# Designing a nanobody against Moorella holo-[acyl-carrier-protein] synthase

The target is holo-[acyl-carrier-protein] synthase from Moorella.

Target sequence: MLEAGIDIIEISRLERSIKRHPRLLARVFTPAEVAYCLARHRPGASLAARFAAKEAVMKALGIGLGRCSWQDIEITREQGGRPRVILHNRARQLARELGVGEITVSLSHCHAYAAAVALVESSFSEEG

Starting nanobody, numbered sequentially along the chain: QVQLQESGGGLVMTGGSLRLSCAVSGRTFEDLNYAWFRQAPGKEREFVSGMYSLNGRTYSADSVKDRFTISRDKTKNTVYLQMNSLKPEDTAVYYCAARDISDANGRIGPRDFAYWGQGTQVTVSS

Modelled complex:
Amino acid sequence: MLEAGIDIIEISRLERSIKRHPRLLARVFTPAEVAYCLARHRPGASLAARFAAKEAVMKALGIGLGRCSWQDIEITREQGGRPRVILHNRARQLARELGVGEITVSLSHCHAYAAAVALVESSFSEEG
Amino acid sequence: QVQLQESGGGLVMTGGSLRLSCAVSGRTFEDLNYAWFRQAPGKEREFVSGMYSLNGRTYSADSVKDRFTISRDKTKNTVYLQMNSLKPEDTAVYYCAARDISDANGRIGPRDFAYWGQGTQVTVSS
Repeated sequence: MLEAGIDIIEISRLERSIKRHPRLLARVFTPAEVAYCLARHRPGASLAARFAAKEAVMKALGIGLGRCSWQDIEITREQGGRPRVILHNRARQLARELGVGEITVSLSHCHAYAAAVALVESSFSEEG
Repeated sequence: QVQLQESGGGLVMTGGSLRLSCAVSGRTFEDLNYAWFRQAPGKEREFVSGMYSLNGRTYSADSVKDRFTISRDKTKNTVYLQMNSLKPEDTAVYYCAARDISDANGRIGPRDFAYWGQGTQVTVSS
């Protein structure tokens, strides 16, 4: 069983929110995500893409925000490779209960927007 | 400083509909995340539906997710709760609540919200 989620966000909207509310960075993103994104040429675009990825993953998993936090879904990119998803805490527990196997994400942005897609493979949804 | 004013409550028959409004002032509308809570007599205040302003994503308690819809109108600085297919069990005082947009931890308890309206009574009769 394969489920998909997609999200798009206006980069400037995220940038303005972070400027007005600096704590938003630490509440939505893990320290590793913040460190990686702030080192990019366009930090706001990189953050927005990861926010979109977190949303896409939640949609593909079918879990709502009240069931887990944004930090429970971490987007990593070591050694310049493909982005990977690491689930923590409640998101990890819920994914295991749903029989989730592999989670794949892809992220992109242009000048104004960032987008992400997530694909979730599940062994339990085939039988129930 | 942040002020929330609910309206739209009243008496309605089972199966009916109501739309609650929450007028927001004292802070830029998009700088807050919003939720509706309710409290029936003798019960604790419980989460009904919420919204994150950054992307407009909504989430609702399982008991109402197919019947109640939270929405907003930024031009009117107003949050709404559309309640359809009302049941006697929905009888309660309904509260508009808000928290700083940076409070993005996913928790939905009453203690996780900083600002509260005075409430509006919804009574669903048989």

All structures and outcomes here were computed, and none was measured experimentally.

## 1. R57→P

R57→P, in the binder's CDR2, greatly reduced predicted binding. Arginine had formed a salt bridge with target E55 and a hydrogen bond to the backbone of target I63. Proline can make neither and restricts the loop, which may explain why the variant could not be placed reliably on the target.

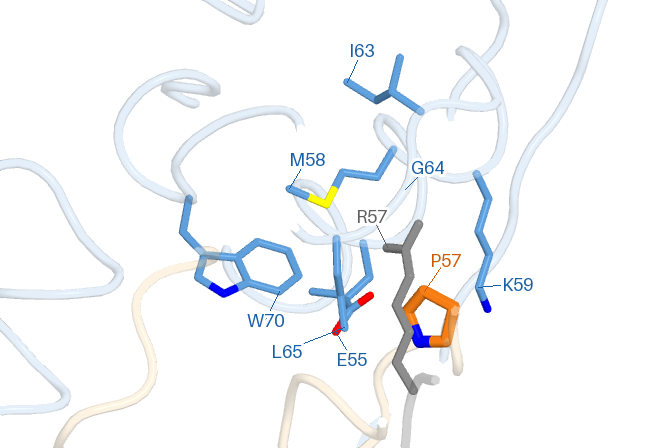
R57→P near target E55, K59 and I63, with the old side chain gray, the new one orange and target residues blue. Dashes in these pictures mark polar contacts in a single prediction; a bond that most other predictions lack is treated as absent in the text.

## 2. D31→L

With D31→L in CDR1, predicted affinity fell sharply. Aspartate had paired with the target's positive R20 and hydrogen-bonded to its H21. Leucine's nonpolar side chain offers neither interaction, and no dependable binding arrangement emerged.

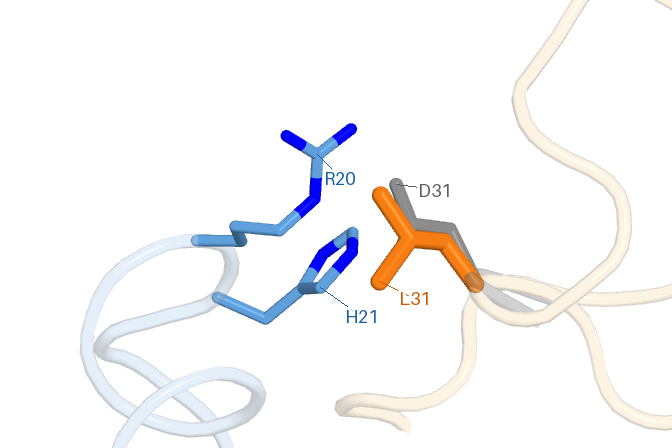
D31→L, laid onto the earlier design's pose, beside target R20 and H21.

## 3. Y59→S

Y59→S, in CDR2, was predicted to boost binding strongly. Tyrosine had made no consistent contact, whereas serine sat against target G64 and L65 and hydrogen-bonded to the L65 backbone. Binder N55 also gained a hydrogen bond to target D7. The smaller side chain probably let CDR2 settle closer. This became the best design so far.

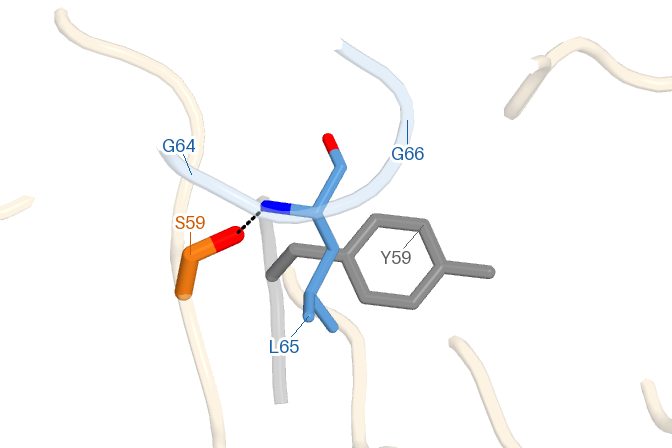
Y59→S beside target G64, L65 and G66.

## 4. D31→P

Predicted binding was reduced by D31→P in CDR1. Proline only grazed target H21, giving up that hydrogen bond and the salt bridge to target R20. New backbone hydrogen bonds from CDR3 apparently did not compensate. Like leucine, proline lacks the acidic group this site seems to favor.

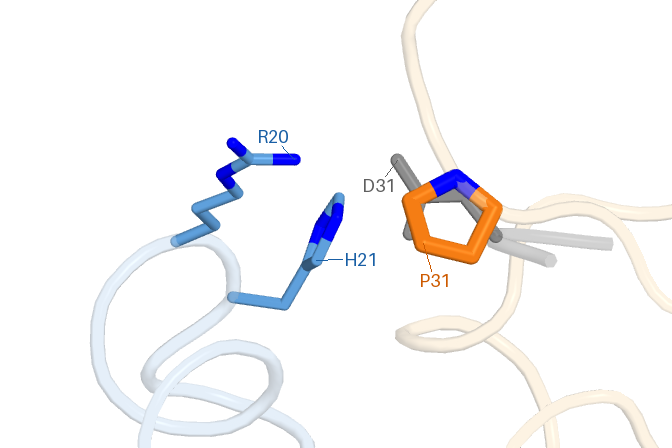
D31→P beside target R20 and H21.

## 5. I108→V

I108→V, in CDR3, was expected to reduce affinity. Both residues lay against target L65 and G66, although binder Y52 shifted from target L65 to F51. Valine is one carbon smaller and may have filled the space less completely.

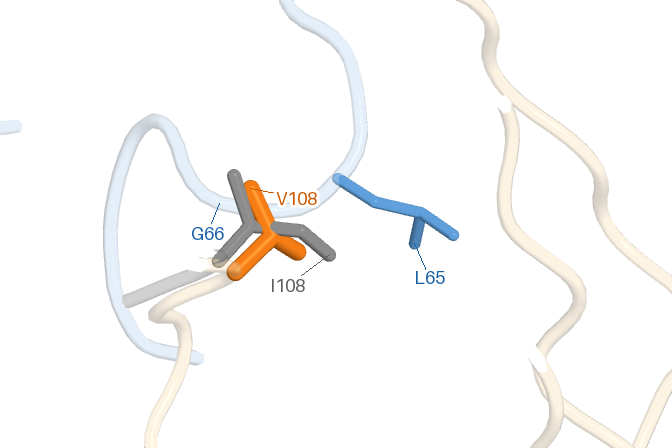
I108→V next to target L65 and G66.

## 6. S102→R

Predicted affinity dropped steeply with S102→R in CDR3. Serine had nestled against target R23 and L24, with its backbone hydrogen-bonded to target R27. The variant's position on the target was uncertain. A long, positive side chain would plausibly be both crowded and repelled beside those arginines.

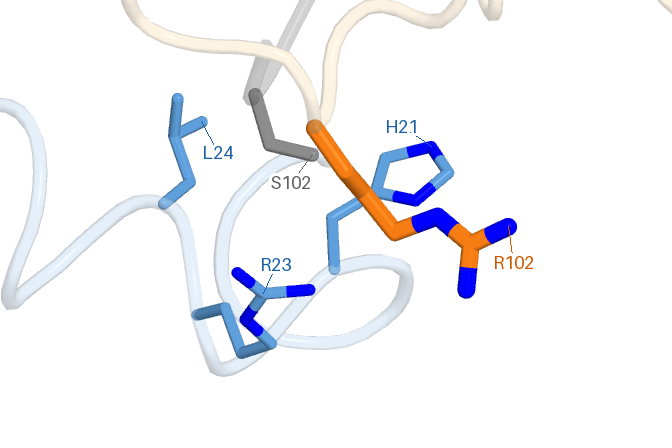
S102→R among target H21, R23 and L24.

## 7. S102→T

S102→T was predicted to diminish binding greatly. Threonine touched target H21, R23 and L24, but the backbone hydrogen bond to target R27 disappeared, as did binder D100's bond to target H21. Since threonine adds only a methyl group and no charge, limited room is a likely explanation for both changes here.

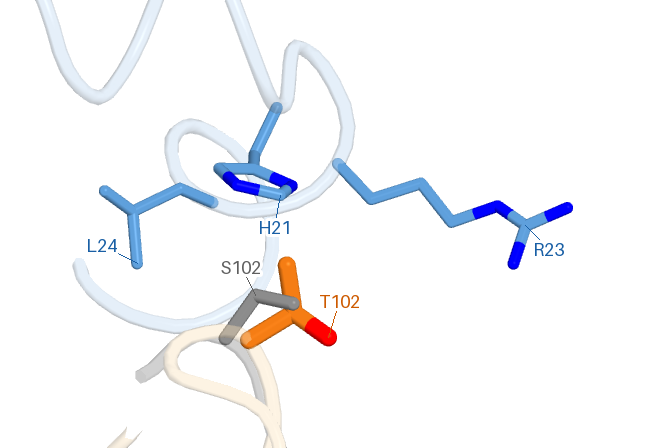
S102→T among target H21, R23 and L24.

## 8. M51→R

M51→R, in CDR2, reduced predicted binding. Either side chain only brushed target L65, and binder R57 lost its contact with target K59. These contacts explain little, though replacing a hydrophobic residue with a charged one may have disturbed the loop's support.

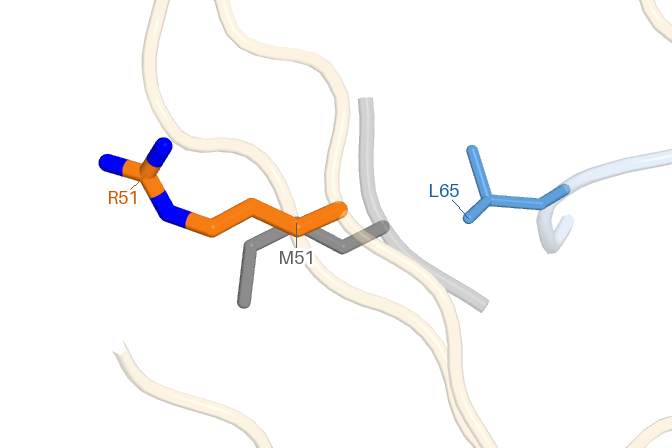
M51→R near target L65.

## 9. I108→L

Predicted affinity fell substantially with I108→L in CDR3. Leucine still met target L65 and G66, while binder R57 lost contact with target K59. That hardly accounts for so large a drop. Leucine matches isoleucine in size but branches differently, so, taken with valine, it suggests that exact shape mattered.

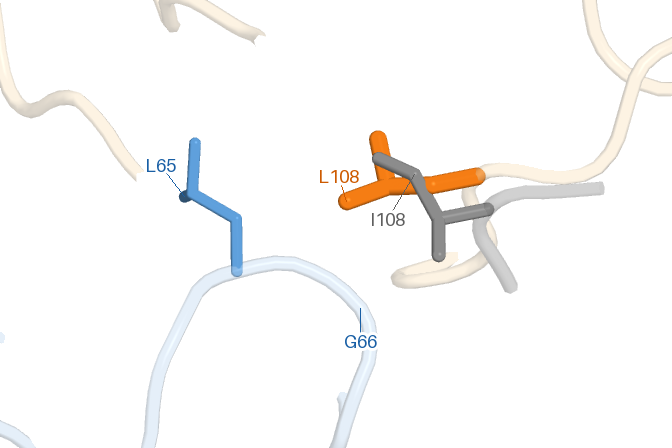
I108→L next to target L65 and G66.

## 10. A104→P

A104→P, in CDR3, was expected to enhance affinity. Alanine had scarcely reached target R27, whereas proline's ring rested against it. Hydrogen bonds also appeared from binder S102 to target R23 and from binder N105 to the target's W70 backbone. Proline may have steadied a favorable loop shape. The best design so far now carried Y59→S and A104→P.

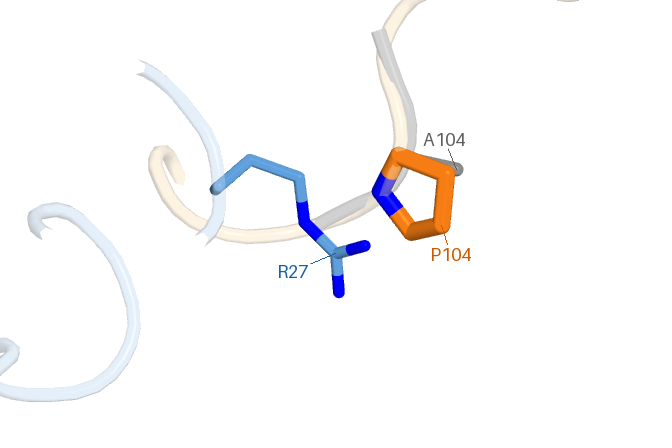
A104→P beside target R27.

## 11. G106→D

G106→D, also in CDR3, greatly reduced predicted binding. Glycine's backbone had hydrogen-bonded to target R90. Aspartate formed a salt bridge with that arginine and a hydrogen bond to the target's S69 backbone, but binder D100 lost its bond to target H21, and binder S102 separated from target R23. The loop may have needed glycine's flexibility more than a new charge pair.

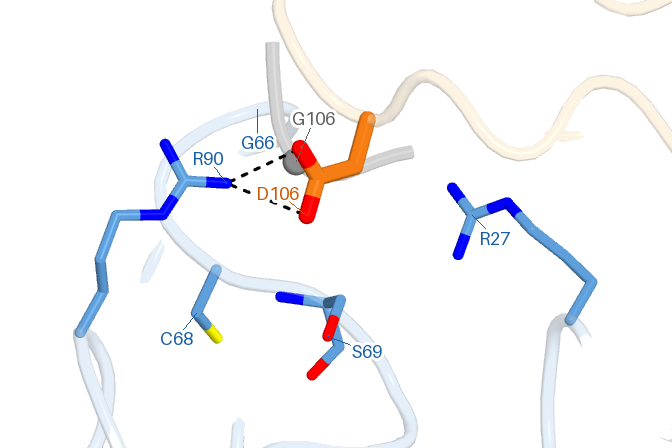
G106→D near target C68, S69 and R90.

## 12. E30→D

Predicted binding was essentially unchanged by E30→D in CDR1. The shorter aspartate still touched target R13 but lost glutamate's salt bridge to it, suggesting that this charge pair contributed little. Glutamate was retained.

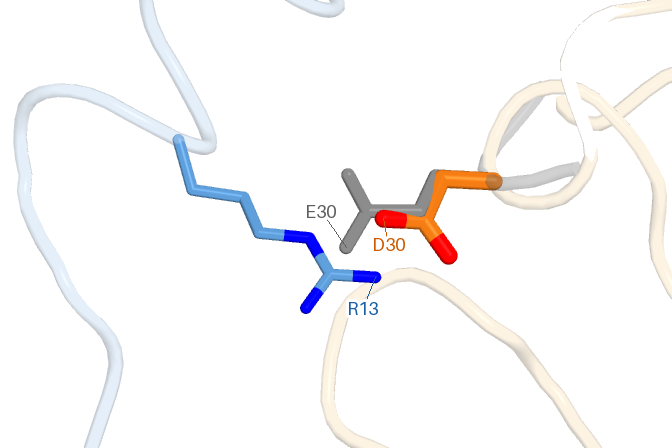
E30→D beside target R13.

## 13. T58→S

T58→S, in CDR2, left predicted affinity about level. Both residues made only glancing contact with target L65, so the missing methyl group probably had little role at the interface. Threonine stayed.

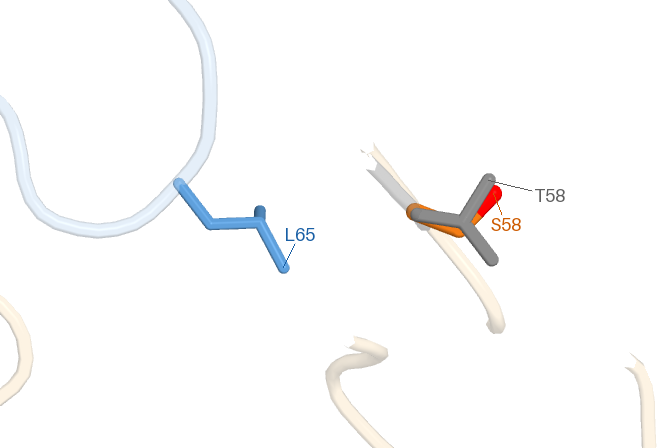
T58→S near target L65.

## 14. Y52→L

Predicted affinity rose with Y52→L in CDR2. Like tyrosine, leucine lay against target L65 and W70. Binder S59 gained packing against target L65, while binder R57 lost it and CDR3 lost hydrogen bonds to target R23 and R90. The contacts give no clear explanation, but a smaller, wholly nonpolar side chain may suit this hydrophobic patch. The change joined the best design so far.

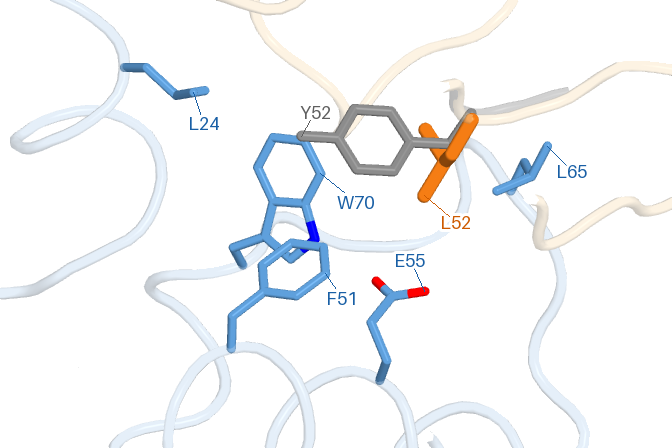
Y52→L among target F51, L65 and W70.

## 15. E30→Q

With E30→Q in CDR1, predicted binding was virtually unchanged. Glutamine kept the packing and backbone hydrogen bond with target R13 but could not form the salt bridge. As with aspartate, losing it seemed to cost little. The change was not kept.

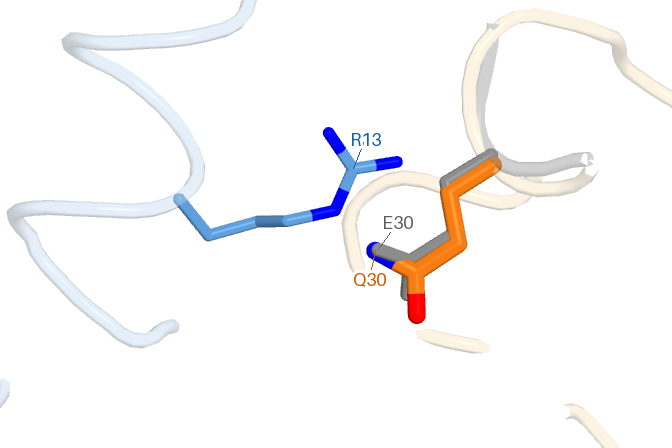
E30→Q beside target R13.

## The best design

The best design overall combined Y52→L, Y59→S and A104→P. Its predicted binding was greatly improved over the start, and its interface was modelled with confidence.

Final sequence: QVQLQESGGGLVMTGGSLRLSCAVSGRTFEDLNYAWFRQAPGKEREFVSGMLSLNGRTSSADSVKDRFTISRDKTKNTVYLQMNSLKPEDTAVYYCAARDISDPNGRIGPRDFAYWGQGTQVTVSS

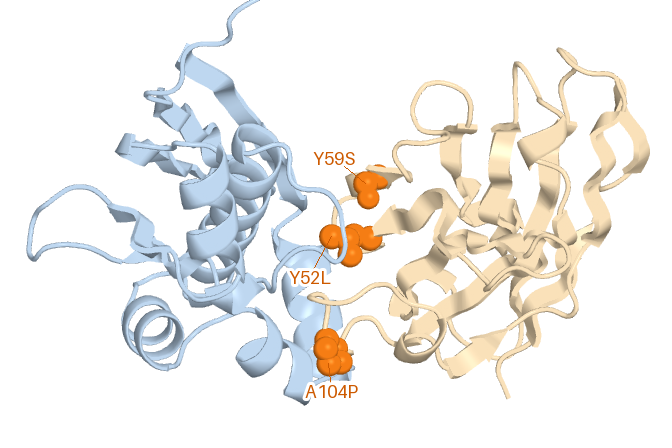
The final complex, with the target pale blue, the binder pale orange and the side chains at 52, 59 and 104 as orange spheres.

## What this target wants from a binder

The predictions favor charged partners at two binder positions: aspartate at 31 for target R20 and H21, and arginine at 57 for target E55. The salt bridge from binder position 30 to target R13 appeared dispensable.

Around the target's G64–G66 loop and W70, they favor a close fit, with a small, polar serine at binder position 59, leucine at 52 and isoleucine at 108. Binder L54 and N55, which were never varied, extended the modelled interface toward target L14, F51 and D7.

Near target R23, L24 and R27, they favor serine at binder position 102 and proline at 104, with glycine retained at 106 further along CDR3.

The binder changes predicted to diminish binding, and so best avoided, were nonpolar residues at 31, proline at 57, arginine at 51, larger side chains at 102, aspartate at 106, and even close relatives of isoleucine at 108.